# Reading an antibody–toxin interface, side chain by side chain

The target is a bacterial toxin: MTRWDPEKNKRLKRGRGVSFEELMAAEVLVECEHPVRHNQGMLLVLLNDYVWVIPFVDDGGEMFLKTAFPSRKYTKRLLRGESL

The starting antibody Fv, numbered sequentially along each chain: VH: EVQLVESGGGLVQPGGSLRLSCAASGFTFSNDEMNWVRQAPGKGLEWVGEISVAQGSYTTHYAESVKGRFTISRDDSKNSLYLQMNSLKTEDTAVYYCAREPDPTEYDDNEEWREAPWGQGTTVTVSS VL: DIVMTQTPLSLSVTPGQPASISCKSSQSFLYPTRLLDINWVLQKPGQSPQRLIYEVSNRDSGVPDRFSGSGSGTDFTLKISRVEAEDVGVYYCMQTRYNITFGQGTKLEIK

In silico complex, binder last:
């Protein structure tokens, strides 16, 4: 089960042109541990030919999505056939 | 706070070699892909190439005009980026800048990861 | 590579008047277009380039609010609502979605 802050979702849609609903409907490329924050996971999804990164925490057995950002780094890796 | 300082420029003859350095401070250098950009006298800005963060090894990519002649490297322990330029041509005459390419994935919540000032550059002159 | 085409290449403006610089990309960045890293960079005479606008419309720290960026798809615009003498220099649009590419630059001068 996946949750998020509704106010953050509105800010994402206004500021970055995507909602968590749209991102959760996109193809998941990778689920992994966050490279910096040990208690967090990270989803990489493919939306409109671009990779989005979605940091999340485990919140009572549920996935809580913190934010989403477009990643030039992971998009370049995907296009070049490199490891994500 | 973020600072990039380019050095190693100079006068060199066509066919010669030169190595540029870029000293970085004020951010976690190893988290960022890095770029070289140049500007010929009286001309616009031109991307030269990039180097990835470490993922087993580094990957590099170059503009067609320098491919095979220029090599980008980095030393994360010294917060330093390098550009080795070989087989230099007169058209390589330019001011060379290094530039960070931050991605929020590698930063914690309290870092200002979007700060990306330009350095003053270092001048390379290729002339007989 | 994505080609960025600026117009005009030279602009002469009376102080206090508006200015507008257009940048077109050779590749349509489909929606959502706010994902495209379009930056605007100013190089003042004798200085290094400095970023003014990131992510199409966000002003960098210390950039006056008379500067605004907008656009979507292939068409992007930098506007200066009232040009001042300190605004002289060459303005570049820059895309960072893939390999970095720059527009040709627009030289802004005061009449």
């Amino acid at each position: 089960m996946t949750r998020w802050d509704p106010e953050k979702n509105k800010r994402l849609k206004r500021g970055r042109g995507v909602s968590f609903e749209e991102l959760m409907a996109a193809e998941v490329l990778v689920e992994c541990e966050h490279p910096v924050r040990h208690n967090q996971g990270m989803l990489l999804v493919l939306l409109n030919d671009y990779v989005w990164v979605i940091p999340f925490v485990d919140d009572g057995g549920e996935m809580f999505l913190k934010t989403a950002f477009p990643s030039r780094k992971y998009t370049k890796r995907l296009l070049r056939g490199e490891s994500l | 706070e973020v600072q990039l300082v380019e050095s190693g420029g100079g006068l060199v003859q066509p066919g010669g070699s030169l190595r540029l350095s870029c000293a970085a401070s004020g951010f976690t250098f190893s988290n960022d892909e890095m770029n070289w950009v140049r500007q010929a006298p009286g001309k616009g800005l031109e991307w030269v190439g990039e180097i990835s963060v470490a993922q087993g090894s580094y990957t590099t990519h170059y503009a067609e005009s320098v491919k095979g002649r220029f090599t980008i490297s980095r030393d994360d322990s010294k917060n330093s980026l390098y550009l080795q330029m070989n087989s230099l041509k007169t058209e390589d005459t330019a001011v060379y800048y290094c530039a960070r390419e931050p991605d929020p994935t590698e930063y914690d919540d309290n870092e200002e990861w979007r700060e990306a000032p330009w350095g003053q550059g270092t001048t390379v002159t290729v002339s007989s | 590579d994505i080609v960025m085409t600026q117009t005009p290449l030279s602009l002469s403006v009376t102080p206090g008047q508006p200015a507008s610089i257009s940048c077109k990309s050779s590749q349509s960045f489909l929606y959502p277009t706010r994902l495209l890293d379009i930056n605007w960079v100013l190089q003042k005479p004798g200085q290094s380039p400095q970023r003014l606008i990131y992510e199409v419309s966000n002003r960098d720290s210390g950039v006056p609010d008379r500067f605004s960026g907008s656009g979507s798809g292939t068409d992007f615009t930098l506007k200066i609502s009232r040009v001042e003498a300190e605004d002289v220099g060459v303005y570049y649009c820059m895309q960072t979605r893939y390999n970095i590419t720059f527009g040709q630059g627009t030289k802004l001068e005061i009449k």

Nothing here is measured in a lab: the structures and all effects on binding are a model's predictions.

## The acidic VH residues and surrounding loops

Problem: With the starting design as the reference, what does VH E101R do in CDR-H3?

Solution: It ranks far lower. VH Glu101 forms salt bridges with target Arg72 and Lys76, so arginine probably turns attraction into repulsion. The model cannot place this variant reliably, leaving its new contacts unknown.

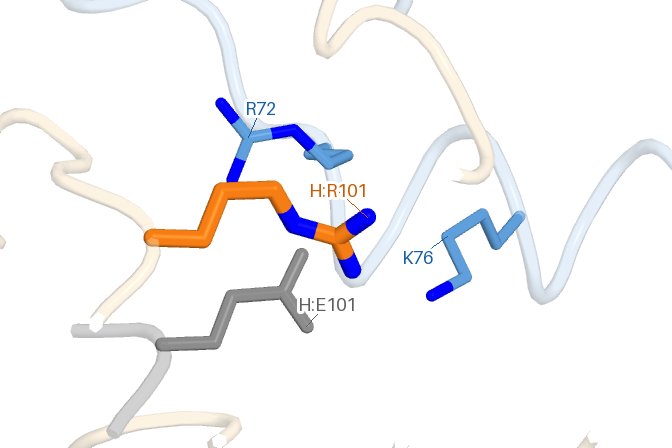
VH E101R beside target Arg72 and Lys76, with the old side chain gray, the new one orange and target residues blue. Only one of the repeated predictions is pictured each time, with dashes for its possible hydrogen bonds; a bond that most other predictions lack is treated as absent in the text.

Problem: How do VH E50Y, VH P104L and VL L35Q fare together?

Solution: Computed binding goes down sharply, with no dependable structure. Tyrosine cannot keep VH Glu50's salt bridges to target Lys76 and Arg80. Packing may suffer too: VH Pro104 rests on target Phe69, and VL Leu35 on target Arg16, Trp52 and Pro70.

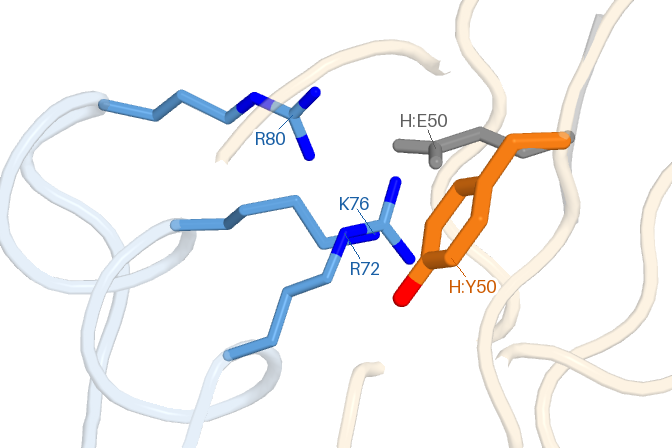
VH E50Y overlaid near target Arg72, Lys76 and Arg80.

Problem: What about VH T105G, VH E106H and VL L35F?

Solution: The variant ranks lower, and its pose is uncertain. Glycine removes the side chain lying against target Pro35, Met42, Phe69 and Tyr74, histidine gives up the charge paired with target Lys73, and phenylalanine adds bulk. Any could contribute.

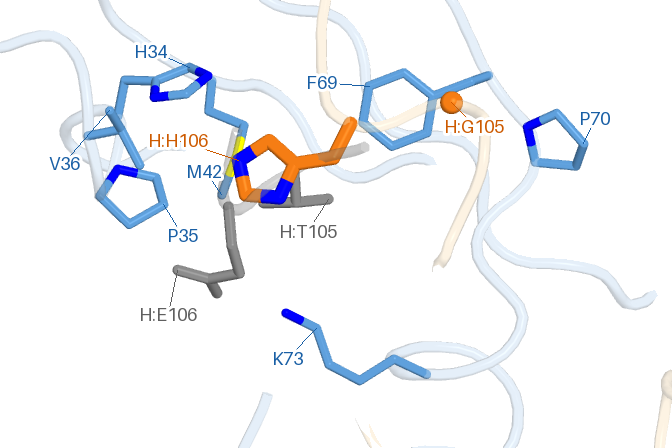
VH T105G and E106H overlaid near target Pro35, Met42, Phe69 and Lys73.

Problem: What happens when VH E50Y accompanies VH E106D and VL L35I?

Solution: This combination ranks much lower, without a reliable pose. The latter two replacements conserve charge or hydrophobicity, so suspicion falls on losing VH Glu50, though it is not isolated.

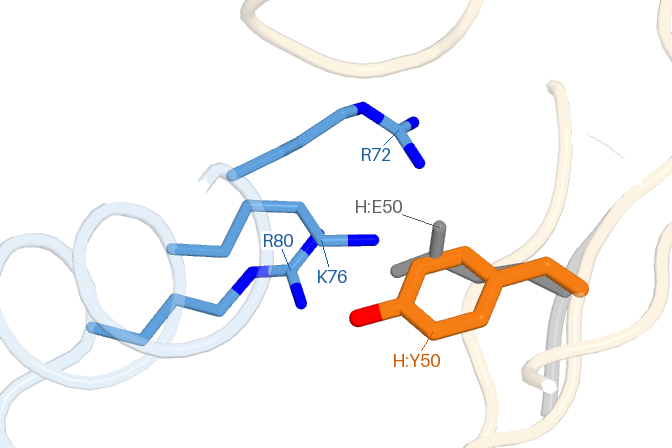
This variant's VH E50Y overlaid beside target Arg72, Lys76 and Arg80.

Problem: And VH E50Y with VL P32Y and VL R97D?

Solution: Computed binding again goes far down, and the geometry is unresolved. In the reference, VL Pro32 only grazes the target, while VL Arg97 lies against target Tyr50. The common thread in these E50Y variants is the missing acid.

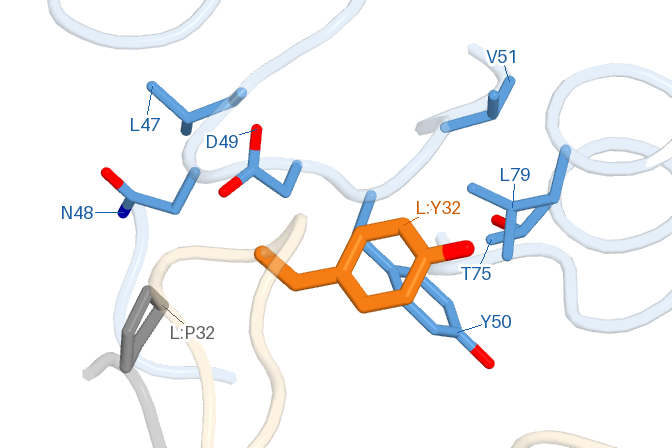
VL P32Y overlaid near target Asn48, Asp49 and Tyr50.

Problem: What does VH E50W do alone in CDR-H2?

Solution: It ranks far lower, showing that this position matters by itself. No trustworthy pose emerges, but tryptophan cannot offset the charges of target Lys76 and Arg80, and may crowd their helix.

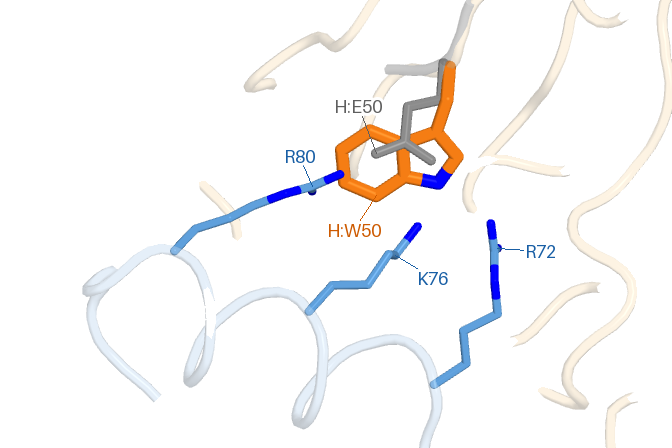
VH E50W overlaid near target Arg72, Lys76 and Arg80.

## Around CDR-H3 and the VL loops

Problem: Where do VH D108S, VL P32R and VL L35P leave the design?

Solution: It ranks lower, with its placement in doubt. VH Asp108 and VL Pro32 have only marginal contacts to lose. The new arginine may repel target Arg16, or proline may bend CDR-L1 and disrupt the packing that VL Leu35 provides.

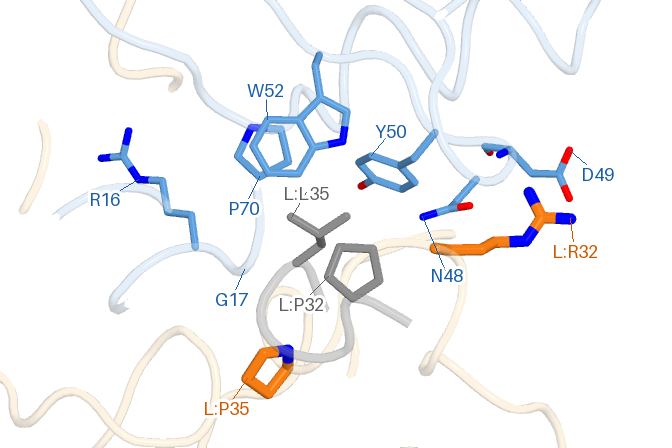
VL P32R and L35P overlaid near target Arg16, Trp52 and Pro70.

Problem: What follows from VH P104G, VH T105D and VL T96R?

Solution: Computed binding goes down. Without a credible structure, the reasons are guesses: glycine may loosen CDR-H3, aspartate brings charge to a largely hydrophobic patch, and arginine replaces a threonine resting against the positive target Arg72.

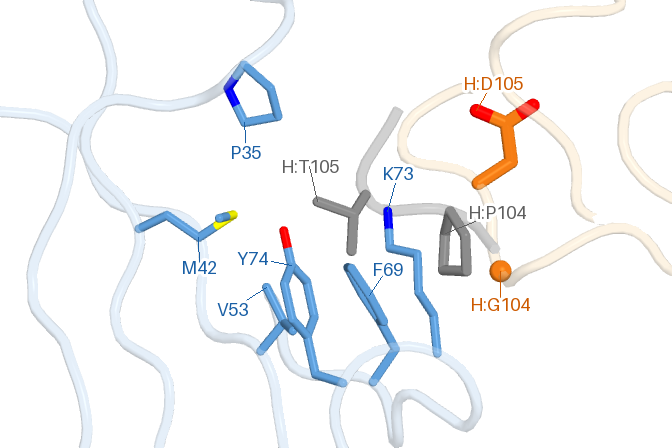
VH P104G and T105D overlaid near target Pro35, Met42, Phe69 and Tyr74.

Problem: Does VL N99D in CDR-L3 change the ranking?

Solution: The ranking holds about level. A hydrogen bond to target Arg80 becomes a salt bridge, but VH Glu33 stops packing against target Lys73, as does VL Thr96 against target Arg72. These effects may cancel, and the replacement is not kept.

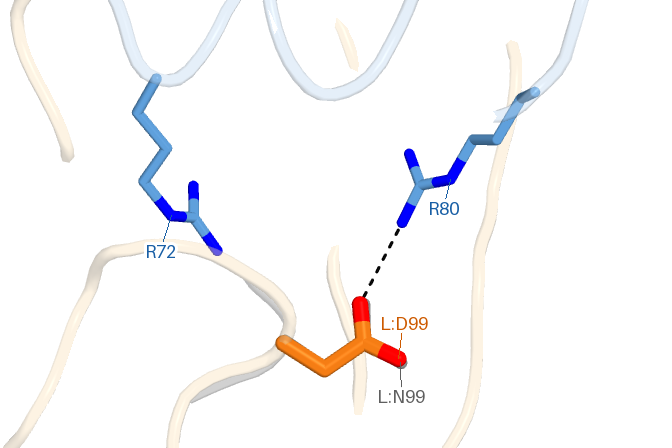
VL N99D with target Arg72 and Arg80.

Problem: How do VH E101S, VH D103E and VL R34I compare with the reference?

Solution: Computed binding is essentially unchanged, so the reference stays. In a shifted pose, VH Ser101 trades the salt bridges for a backbone hydrogen bond to target Arg72. VH Glu103 settles against target Ser71 and Arg72, and VL Ile34 against target Arg16. Losing VH Glu101's charge is thus tolerated in this company, perhaps through compensation.

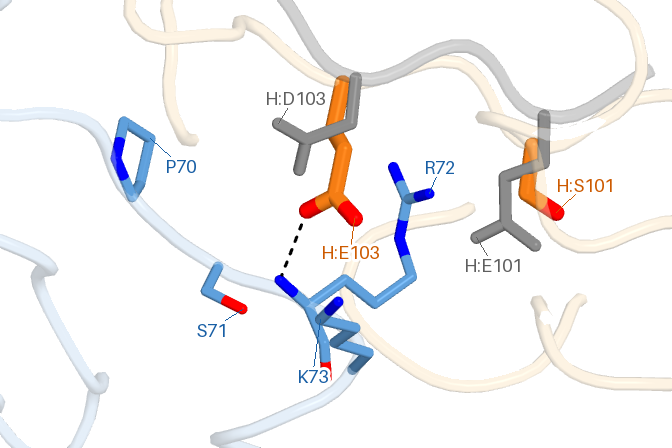
VH D103E and E101S with target Pro70, Ser71, Arg72 and Lys73.

Problem: What is the effect of VH E50W, T59R and E106Y?

Solution: The variant ranks far lower and cannot be positioned with confidence. It removes acids paired with target Lys73, Lys76 and Arg80, whereas VH Thr59 only brushes target Glu82. Given its result alone, E50W could account for the drop.

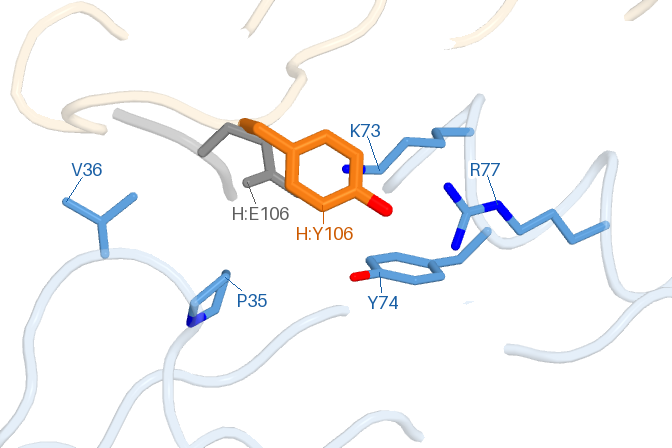
VH E106Y overlaid near target Pro35, Lys73 and Tyr74.

Problem: What does VH D103E do by itself?

Solution: It ranks about the same and is set aside. The longer acid exchanges a hydrogen bond to target Ser71 for bonds to the backbone of target Arg72 and Lys73. The pose shifts, moving VH Pro104 from target Phe69 to Pro70, in an apparently even trade.

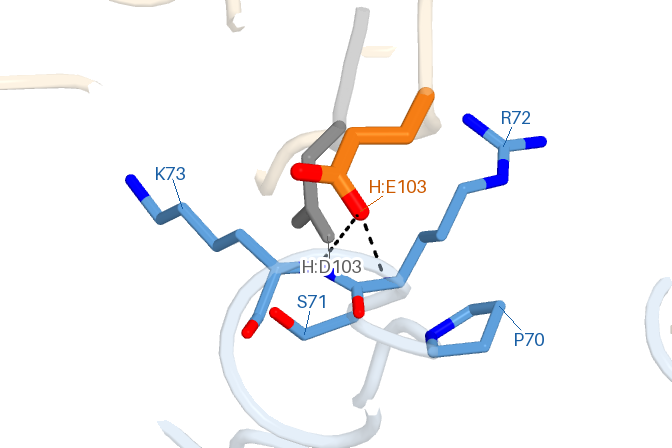
VH D103E with target Pro70, Ser71, Arg72 and Lys73.

Problem: How does the design respond to VH E33W, E106L and D109Q?

Solution: Computed binding goes down steeply. The original acids pair with target Lys76, Lys73, and Arg37 plus Lys66, respectively. Lost charge pairing is a likely cause, although the new contacts are uncertain and no single replacement can be blamed.

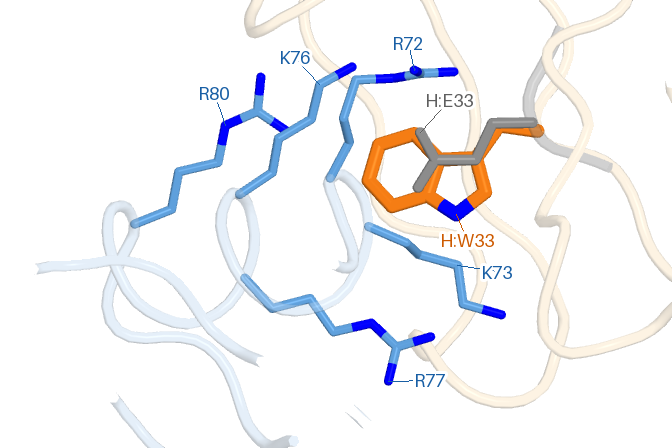
VH E33W with target Lys73, Lys76 and Arg77.

## The target's Lys73 helix and Arg37 loop

Problem: What comes of VH G56F, VL R34I and VL Y98G?

Solution: This variant ranks far higher and becomes the reference, carrying all three replacements forward. Where glycine has no lasting contact, VH Phe56 in CDR-H2 lies against target Lys73, Tyr74 and Arg77. VL Ile34 meets target Arg16, while VL Gly98 gives up contacts with target Arg72 and Leu79.

The pose also shifts: VH Gln55 moves its hydrogen bond from target Arg77 to Tyr74, and VH Asn31 gains a backbone bond to target Lys73. The new ring plausibly helps by covering the hydrocarbon stems of the basic side chains, but its share is not isolated.

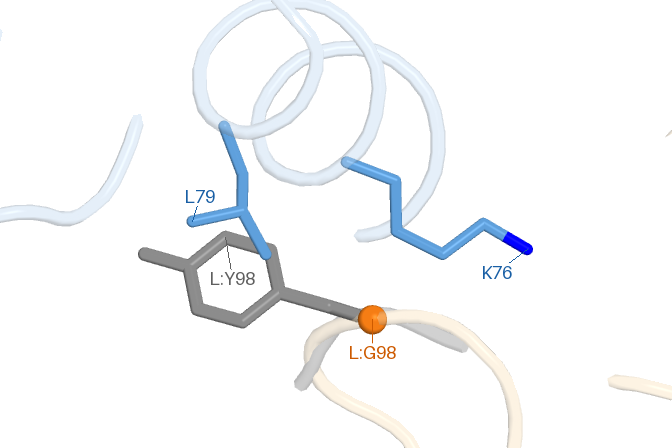
VL Y98G with target Lys76 and Leu79.

Problem: From this reference, what do VH Q55G, VH F56I and VL T33S do?

Solution: They send computed binding far down. VH Ile56 still reaches target Lys73 and Arg77 but misses Tyr74, and the hydrogen bonds from VH Gln55 and Asn31 disappear. VL position 33 has no stable contact either way, which points toward the CDR-H2 replacements.

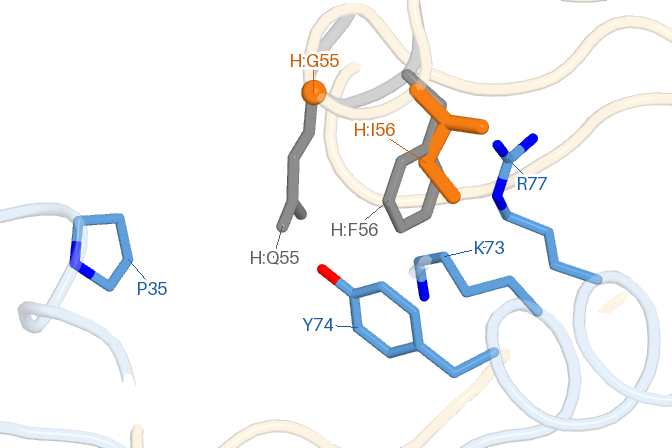
VH F56I and Q55G with target Lys73, Tyr74 and Arg77.

Problem: How does VH F56K fare alone?

Solution: It ranks much lower, with no convincing pose. Lysine removes the aromatic surface and probably brings an unwelcome positive charge close to target Lys73 and Arg77.

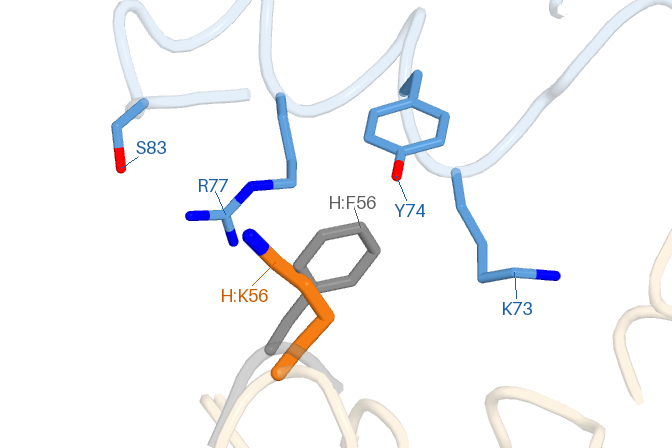
VH F56K overlaid near target Lys73, Tyr74 and Arg77.

Problem: What does VH Y107D do in CDR-H3?

Solution: Computed binding goes up, making this the new reference. VH Tyr107 leans on target Arg37 and hydrogen-bonds to it, yet aspartate makes no persistent target contact. These contacts do not explain the gain, though added negative charge may suit the basic surroundings.

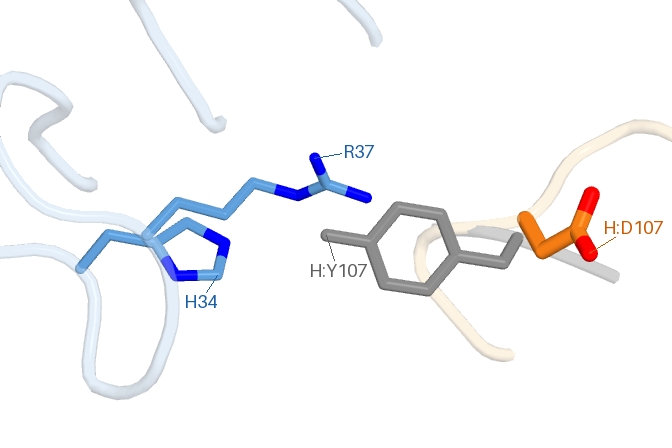
VH Y107D with target His34 and Arg37.

## The whole interface

The best design carries VH G56F, VH Y107D, VL R34I and VL Y98G. It ranks far higher than the start, with a confidently predicted interface.

Its sequence: VH: EVQLVESGGGLVQPGGSLRLSCAASGFTFSNDEMNWVRQAPGKGLEWVGEISVAQFSYTTHYAESVKGRFTISRDDSKNSLYLQMNSLKTEDTAVYYCAREPDPTEDDDNEEWREAPWGQGTTVTVSS VL: DIVMTQTPLSLSVTPGQPASISCKSSQSFLYPTILLDINWVLQKPGQSPQRLIYEVSNRDSGVPDRFSGSGSGTDFTLKISRVEAEDVGVYYCMQTRGNITFGQGTKLEIK

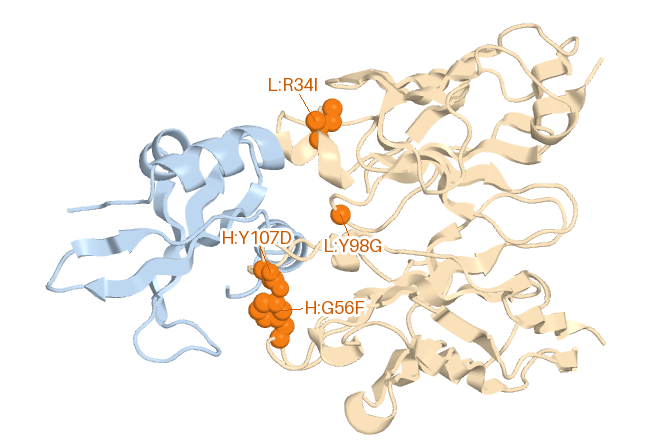
The final complex, with the target pale blue, the binder pale orange and side chains that differ from the start as orange spheres.

The predictions favor acids facing the target's basic helix: VH Glu50 for target Lys76 and Arg80, supported by VH Glu33, Glu101 and Asp103. They also favor phenylalanine at VH 56 across target Lys73, Tyr74 and Arg77, beside a hydrogen-bonding VH Gln55. In the final model, VH Pro104 covers target Phe69 and Pro70, VH Asp108 pairs with target Lys8 and Arg16, and CDR-L1 packs against target Tyr50 and Trp52. Aspartate is preferred to tyrosine at VH 107.

They disfavor bulky aromatics at VH 50, positive charge at VH 56 or 101, and stripping several salt-bridging acids at once.